The target is an ATP-dependent zinc protease from Verrucomicrobiales, possibly just one domain of it. The site combines an N-terminal helix, a loop carrying methionine and proline, and a stretch of strand with aromatic residues.

Target sequence: MRRIFKAVPEAVEASSQEAAASLGLPWRGTGMPRLVIGRREWISLPDLGVSPLNAKTDSGARSSSIHAENVTLSEDEKSVRFTTLNHYNEEIACEAPVVRIGKVRSSTGRARRRIFIETTAVLPGGFSWTILVSLANRSEMLCPMLLGRRALSGFFLIDPQGAHLLGQRRHLPGEKK

The starting design is a 63-residue helical minibinder: MRELLDTFIKTQDGYPFLDAFAKMSKEDKKEMIEMVEEEVKKRKNNKLSFLLFSIRQLFKASQ

A model of the two together, with the target as the first chain:
């Protein structure tokens, strides 16, 4: 059984801080030992009722994203309803407060409205934190949930060779024994 | 014990906290975890949530 908690070696942290200082750059270290995660990790979104999701960890994306269909804003645009799929392809009806509606440009340069919500994410082993997540149609993606830099920064290092390093689906809170 | 947590909240540096936590008695570790749990309820702060997770894992490993 893998232990979920791994600290970033002090030498790695010291080297990065020293390098930034020698170049006159601000140091942006986390102040905490970080967990190693794989390119994919199991995740639960309990406030949305969505579990499990096989999330992709993506340092190339600023914001996290979840597959969403049938997206309906409330009249005052303070809440949103949508549906998504968990890993078992079960359709989950969700409702969440809207944090922000922003513009995002597609690869074709067209601006689109993108709805952002905040929700709790939970990993195997029990780390739980608040993430900002945009709603997007990801119907053609193998992983309907993407964890971007804002969700990952300060807590994780990505091992691109690894997958599900934090634990198995059954270790998520609320999974049936 | 409260001063250690307040310093973490102010500085955002967990290494002094974790070093001190490792040296605490089992009973003091439990008390510290409870104190951090209460603070997590009061604040929406992901670094504090990560600190709580980290010290819970360290406490379990020592059992």
């Amino acid at each position: 059984m893998r232990r979920i908690f791994k600290a970033v070696p002090e030498a790695v942290e010291a080297s990065s801080q020293e390098a930034a200082a020698s170049l006159g750059l601000p140091w942006r270290g986390t102040g905490m030992p970080r967990l190693v995660i794989g390119r994919r990790e199991w995740i639960s979104l309990p406030d949305l009722g969505v579990s499990p999701l096989n999330a992709k960890t993506d340092s190339g994306a600023r914001s996290s994203s979840i597959h969403a269909e049938n997206v309906t804003l409330s009249e005052d645009e303070k809440s949103v309803r949508f549906t998504t799929l968990n890993h078992y392809n079960e359709e989950i009806a969700c409702e969440a407060p809207v944090v922000r509606i922003g513009k995002v440009r597609s690869s074709t340069g067209r601006a689109r409205r993108r709805i952002f919500i905040e929700t709790t994410a939970v990993l195997p082993g029990g780390f739980s934190w608040t993430i900002l997540v945009s709603l997007a149609n990801r119907s053609e993606m193998l992983c309907p949930m993407l964890l971007g830099r804002r969700a990952l920064s300060g807590f994780f290092l990505i091992d691109p060779q690894g997958a599900h390093l934090l634990g198995q689906r059954r270790h998520l809170p609320g999974e049936k024994k | 014990m409260r001063e250690l947590l307040d310093t973490f909240i102010k500085t955002q540096d967990g290494y002094p906290f974790l070093d001190a936590f490792a040296k605490m008695s089992k009973e003091d570790k439990k008390e510290m975890i409870e104190m951090v749990e209460e603070e997590v309820k009061k604040r929406k702060n992901n670094k504090l949530s990560f600190l709580l997770f980290s010290i819970r894992q360290l406490f379990k490993a020592s059992q």

All structures and binding effects described here are computed predictions, not measurements. Binder helix 2 lies along target G31, M32 and P33, while helix 4 meets target L35, F155 and the stretch from G126 to T130. Every replacement is made in the binder, on the running best, which is initially the starting design.

The first step changes helix 4: N to F at position 46, F to T at 50 and S to M at 54. N46 hydrogen-bonds to the target's T130 backbone, F50 packs against target M32, L35, F127 and F155, and S54 grazes M32. Taken together, these appear to disfavor predicted binding strongly. No reliable pose emerges, perhaps because a polar anchor and a large hydrophobic group go at once.

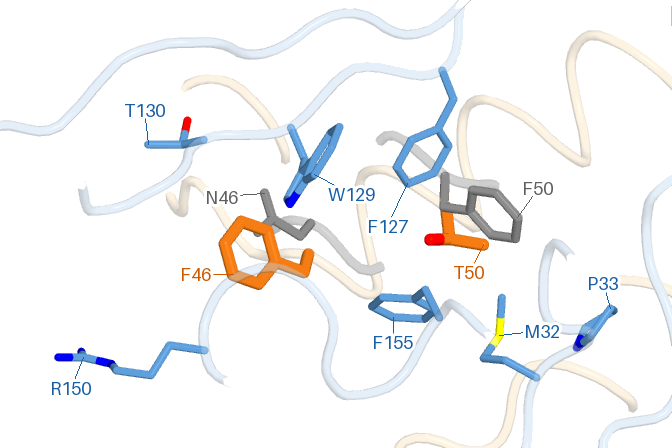
N to F at 46 and F to T at 50 near target M32, F127, T130 and F155, with old side chains gray, new ones orange and target residues blue. Only one of the repeated predictions is pictured each time, with dashes for its possible hydrogen bonds; the description keeps to bonds found in a majority of the models.

Next come D to Q at position 13, G to R at 14 and F to V at 50. D13 skims target G31, G14 makes a backbone hydrogen bond to it, and F50 fills the hydrophobic patch. The model says the interface weakens greatly. It cannot place the binder with confidence; valine may be too small, or arginine too bulky.

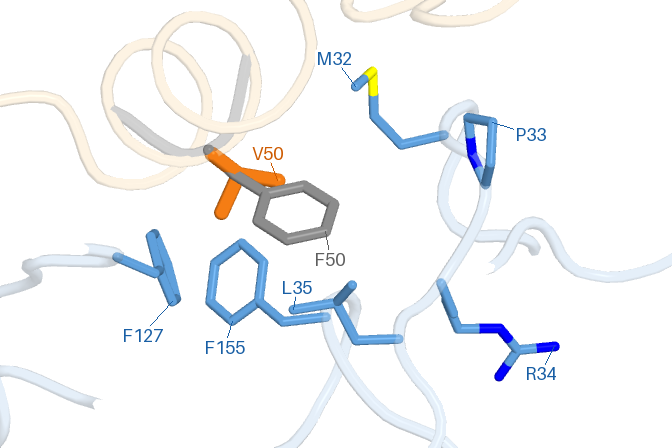
F to V at 50, overlaid on the earlier pose, with target M32, L35, F127 and F155.

Step three pairs S to N at position 49, which brushes target F127 and S128, with F to M at position 50, in the same patch. Set against the running best, this variant is a stronger predicted binder and takes its place. In a shifted pose, N49 hydrogen-bonds to the target's S128 backbone, M50 keeps phenylalanine's partners, and binder K47 reaches target F155. The new bond and methionine's flexibility may both help.

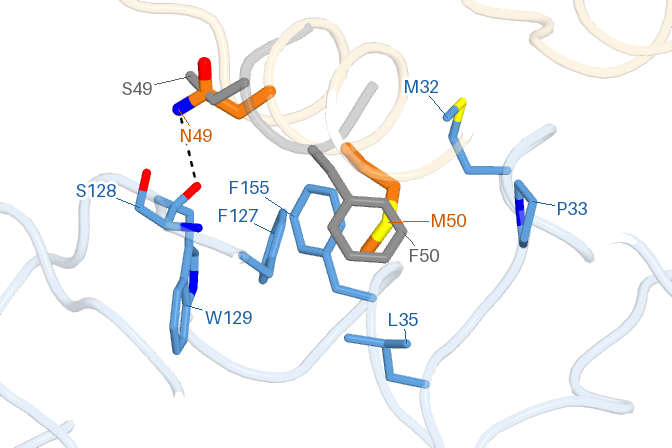
F to M at 50 and S to N at 49, with target M32, L35, F127 and S128.

Step four makes D to Y at position 19, F to W at 53 and S to I at 54. D19 has no steady partner, F53 rests on target F5, L35, G126 and F127, and S54 grazes target P33. This combination tends to worsen modelled binding and is dropped. The pose moves: Y19 finds target A11 and S22, I54 packs on P33, and W53 trades F5 and G126 for a hydrogen bond to the target's G125 backbone. The added bulk may displace the binder.

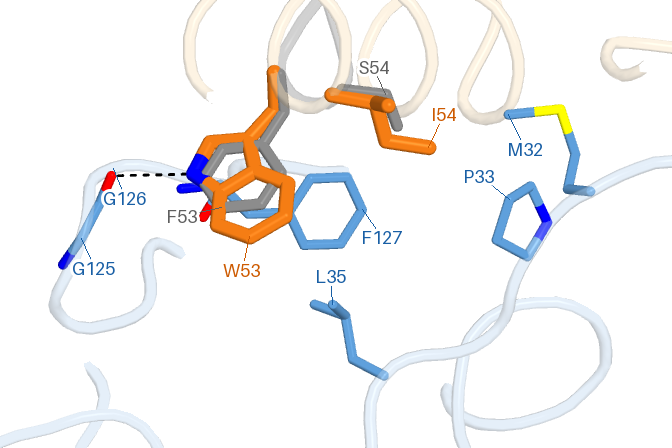
F to W at 53 and S to I at 54, old binder overlaid on the new pose, with target P33, L35, G125 and F127.

Step five combines Y to Q at position 15, N to V at 46 and F to L at 53. Y15 covers target G31 to P33, N46 bonds to target T130, and F53 lies against target L35 and F127. The changes probably impair binding severely. The prediction gives no dependable pose, plausibly because both helices lose contacts.

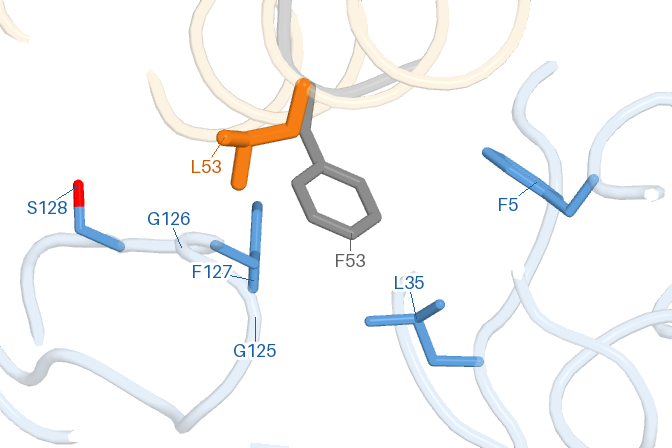
F to L at 53, overlaid on the earlier pose, with target F5, L35 and F127.

In step six, N to Y at position 49 accompanies Q to V at 57. N49 bonds to target S128, and Q57 began against target F5. Benchmarked against the running best, the variant ranks far lower for predicted binding. Its placement is uncertain; tyrosine probably cannot reproduce the short amide's backbone bond.

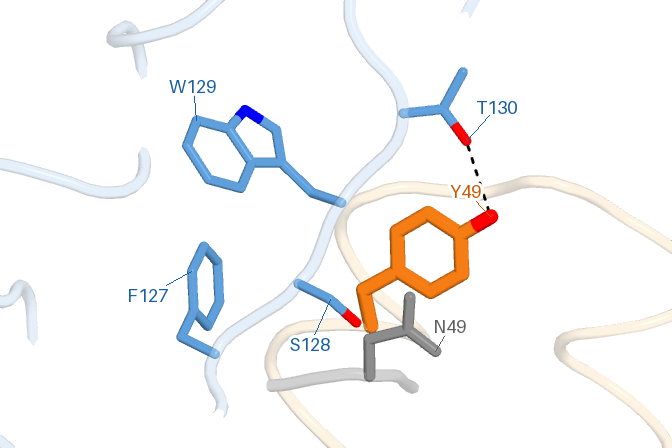
N to Y at 49, with target F127, S128 and W129.

Step seven takes N to P at position 46, beside target W129, T130 and F155, and F to L at 53, beside target L35 and F127. As a pair, they appear to disfavor computed binding heavily. No trustworthy pose results, and proline has no side-chain group to bond with T130.

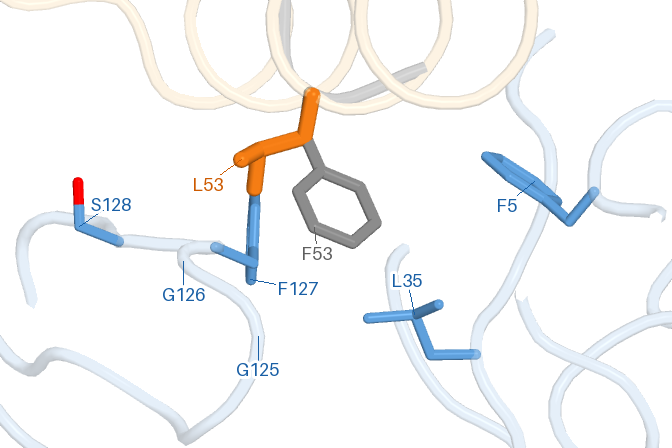
F to L at 53, superposed on the earlier pose, with target L35, G126 and F127.

Step eight brings L to Q at position 18, D to N at 19 and F to L at 53. L18 touches target P33, D19 is free, and F53 spans target F5, L35, G126 and F127. The model says the interface is much weaker. Q18 still meets P33 and N19 stays free, but L53 keeps only L35, and binder N46 slips from target T130 to S128. The ring may help hold helix 4 in register.

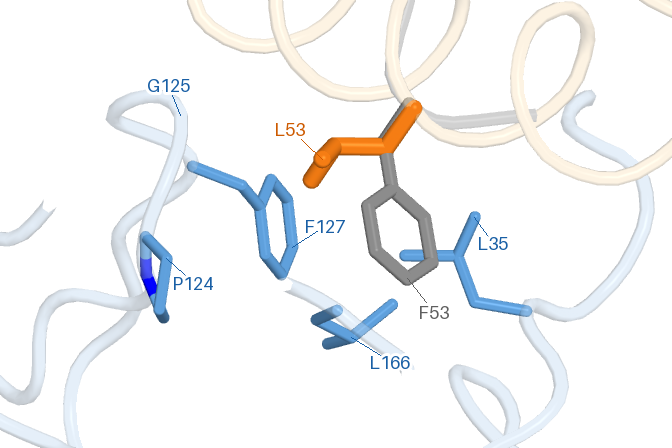
F to L at 53, old binder overlaid on the new pose, with target L35, G125 and F127.

Step nine makes Q to N at position 12, A to D at 22 and S to L at 54. Q12 skims target T30 and G31, A22 has no steady partner, and S54 grazes target P33. This variant is a stronger predicted binder and becomes the running best. N12 remains peripheral, D22 forms a salt bridge with target R3, and L54 packs on target I4 and P33. Either new hold on the target's N-terminal helix could explain the gain.

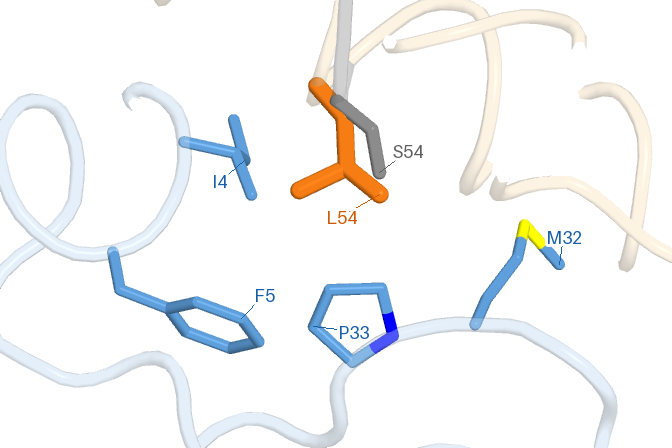
S to L at 54, with target I4, M32 and P33.

For step ten, consider D to E at position 22, K to A at 47 and L to I at 54, where the old residues touch target R3, F155, and I4 with P33, respectively. The set tends to worsen predicted binding. E22 loses R3, A47 hardly reaches the target, and I54 misses I4. Length and branching seem to matter even when chemistry is conserved.

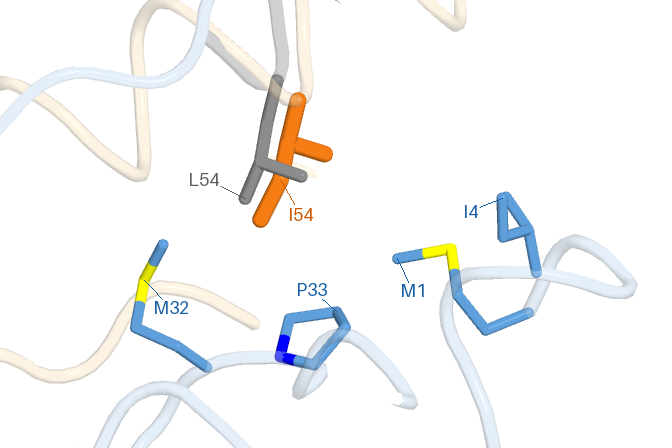
L to I at 54, with target I4, M32 and P33.

Step eleven joins N to S at position 12, lightly touching target T30 and G31, with M to V at 50, in the hydrophobic patch. These probably impair modelled binding greatly. S12 changes little, but V50 falls short of target L35, and binder K47 leaves target F155. Lost reach at 50 is the likelier cause.

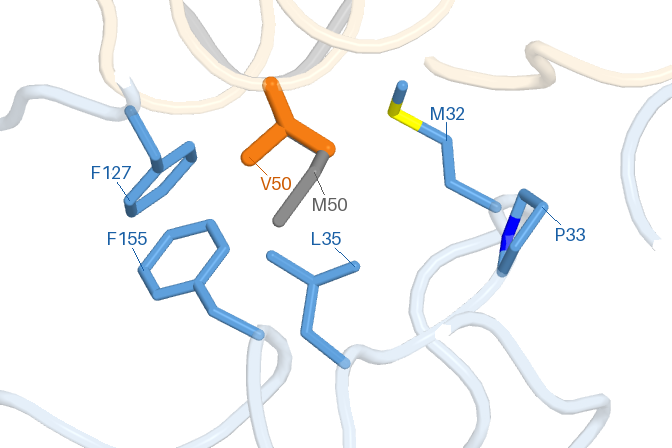
M to V at 50, with target M32, L35, F127 and F155.

Step twelve makes F to Y at position 8, on target M32; N to L at 12, near target G31; and N to I at 46, bonded to target T130. Against the running best, it ranks far lower for predicted binding. Y8 and L12 keep their neighbors. I46 packs on target F127, W129 and F155 without the hydrogen bond, and the salt bridge from binder K44 to target E118 disappears. Hydrophobic packing seems a poor substitute for the amide.

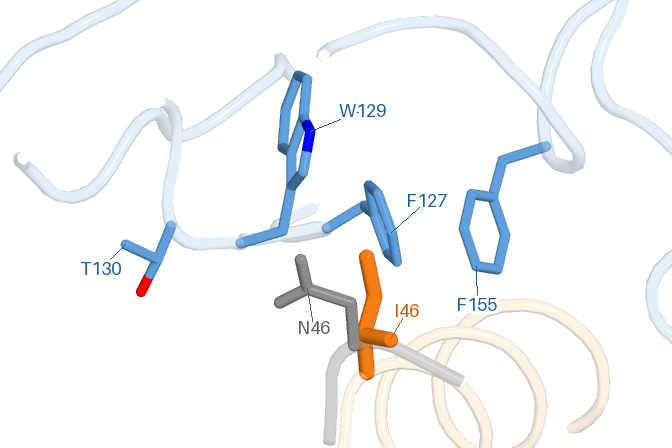
N to I at 46, with target F127, W129, T130 and F155.

Step thirteen is G to M at position 14, backbone-bonded to target G31, and M to P at 50, against target M32, L35, F127 and F155. Together they appear to disfavor predicted binding sharply. The pose is unresolved; proline likely disrupts helix 4, and methionine may crowd the loop.

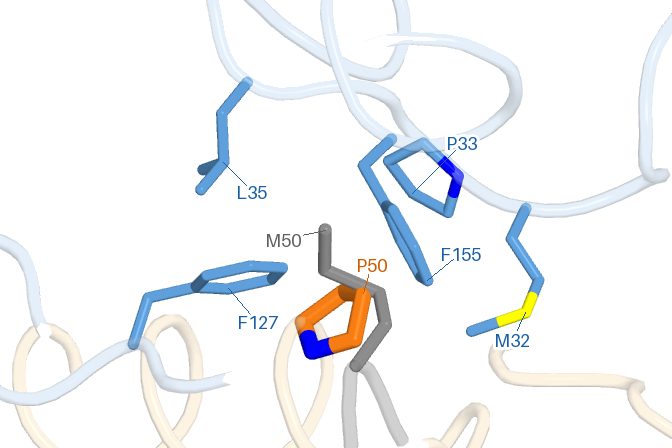
M to P at 50, with target M32, L35, F127 and F155.

Step fourteen changes F to K at position 8, D to E at 13 and D to L at 22, which respectively touch target M32, skim G31 and pair with R3. The model says the interface weakens greatly. None of the new residues holds a steady contact, and the shifted binder loses its backbone bond to G31. Removing both a hydrophobic contact and a charge pair may be responsible.

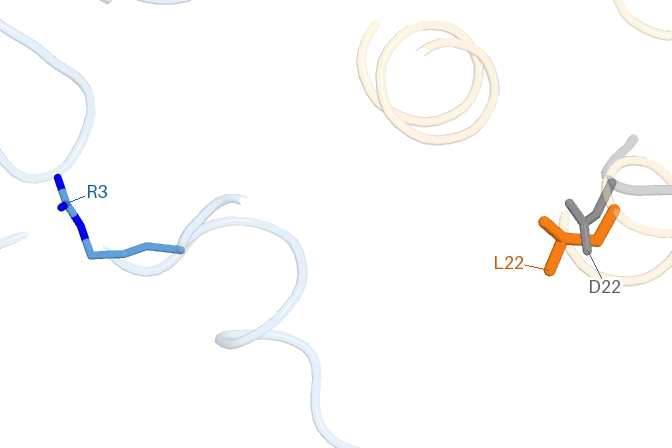
D to L at 22, with target R3.

Step fifteen pairs F to Q at position 8, on target M32, with N to F at 46, on target W129, T130 and F155. This variant is a far weaker predicted binder. It docks differently, with Q8 bonding to the target's R34 backbone and F46 only grazing F155. Both old residues may help set the orientation.

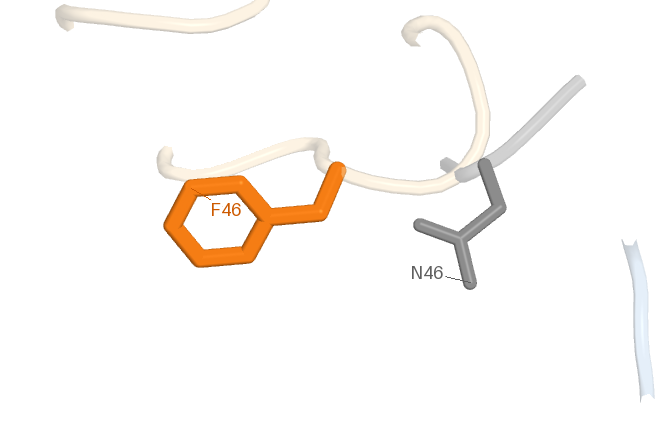
N to F at 46, old binder overlaid on the new pose, with no target residue close enough to draw.

For step sixteen, consider K to A at position 47, on target F155, and M to L at 50, in the hydrophobic patch. The pair tends to worsen computed binding. A47 makes only glancing contact, and L50, like valine, misses target L35. Both may simply be too short.

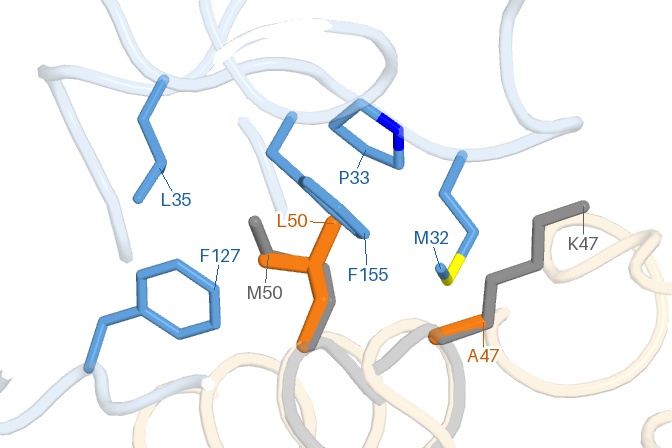
M to L at 50 and K to A at 47, with target M32, L35 and F155.

Step seventeen makes Y to I at position 15, D to Y at 19 and L to M at 51. In the running best, Y15 touches target R2, E13 and G31 to P33, D19 forms a salt bridge with R2, and L51 grazes M32. These probably impair predicted binding severely. M51 gains M32 while I15 loses it and slides toward target S16 and W27. Y19 is unengaged, and the salt bridges to target R2, R3 and E118 vanish, which may explain the drop.

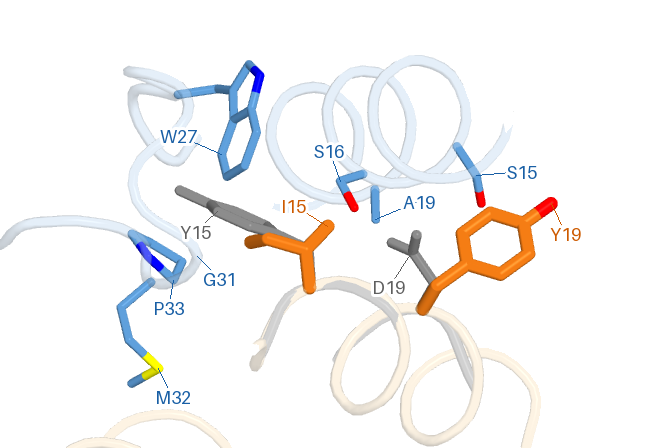
Y to I at 15 and D to Y at 19, old binder overlaid on the new pose, with target S16, W27, G31 and P33.

Step eighteen takes K to R at position 44, paired with target E118, and F to L at 53, on target L35, G126 and F127. Benchmarked against the running best, it ranks far lower for predicted binding. Both keep their partners, and only binder N46's packing on target T130 goes. The contacts do not explain so large a fall, though leucine at 53 again accompanies a loss.

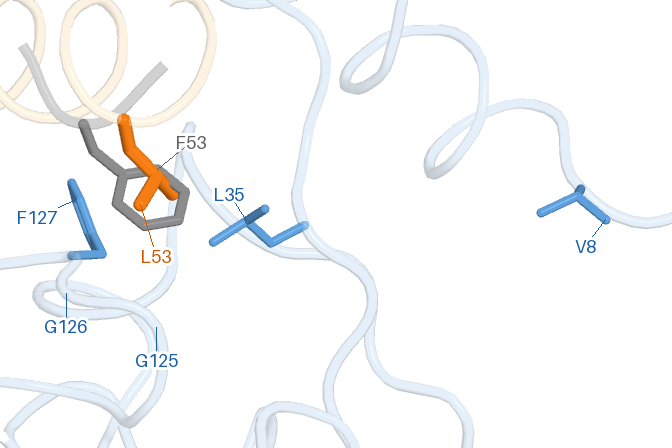
F to L at 53, with target L35, G126 and F127.

Step nineteen combines G to A at position 14, backbone-bonded to target G31, with R to K at 56, which has no steady partner. Taken together, they appear to favor predicted binding and are carried forward. A14 keeps the bond and adds packing on target M32, while K56 stays free. A methyl group plausibly fits where arginine or methionine would crowd, and may steady helix 2, though its effect is not isolated.

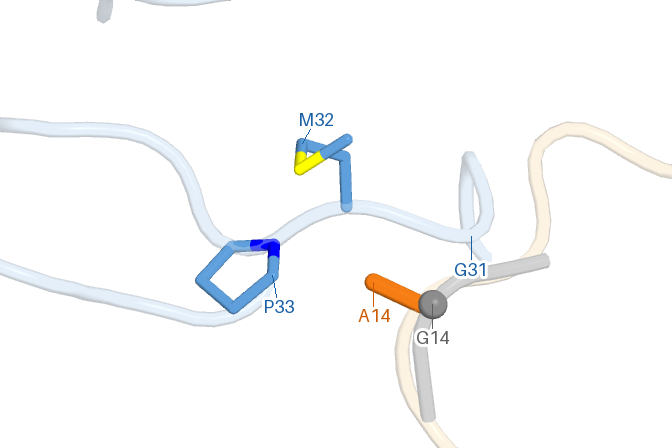
G to A at 14, with target G31, M32 and P33.

The overall best carries the replacements from steps three, nine and nineteen. It has a confidently modelled interface and is predicted to bind far better than the start.

Final sequence: MRELLDTFIKTNDAYPFLDAFDKMSKEDKKEMIEMVEEEVKKRKNNKLNMLLFLIKQLFKASQ

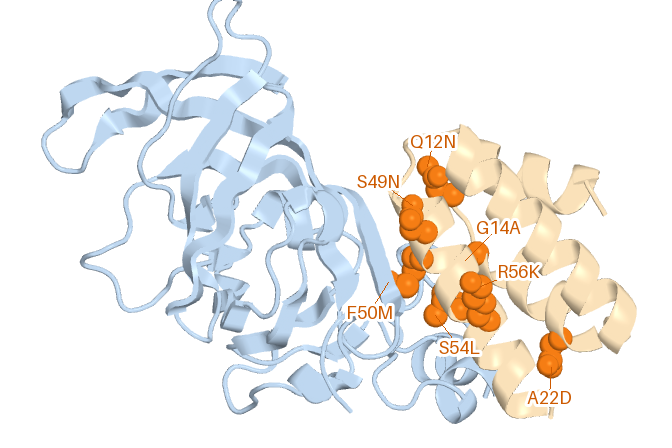
The final complex, target pale blue and binder pale orange, with side chains that differ from the start as orange spheres.

Since replacements always come in groups, individual preferences are inferences. The predictions favor a hydrophobic center: binder M50 reaching across target M32, L35, F127 and F155, F53 against L35 and F127, and L54 bridging I4 and P33. Binder F8, a small A14 and Y15 surround target M32, with the long K47 on F155. At the edges, they favor short amides at binder 46 and 49 for the target's T130 and S128 backbone, aspartates at 19 and 22 for target R2 and R3, and K44 for target E118. They argue against branched side chains or proline at 50, leucine or tryptophan at 53, hydrophobic residues at 46, bulk at 14, and giving up those salt bridges.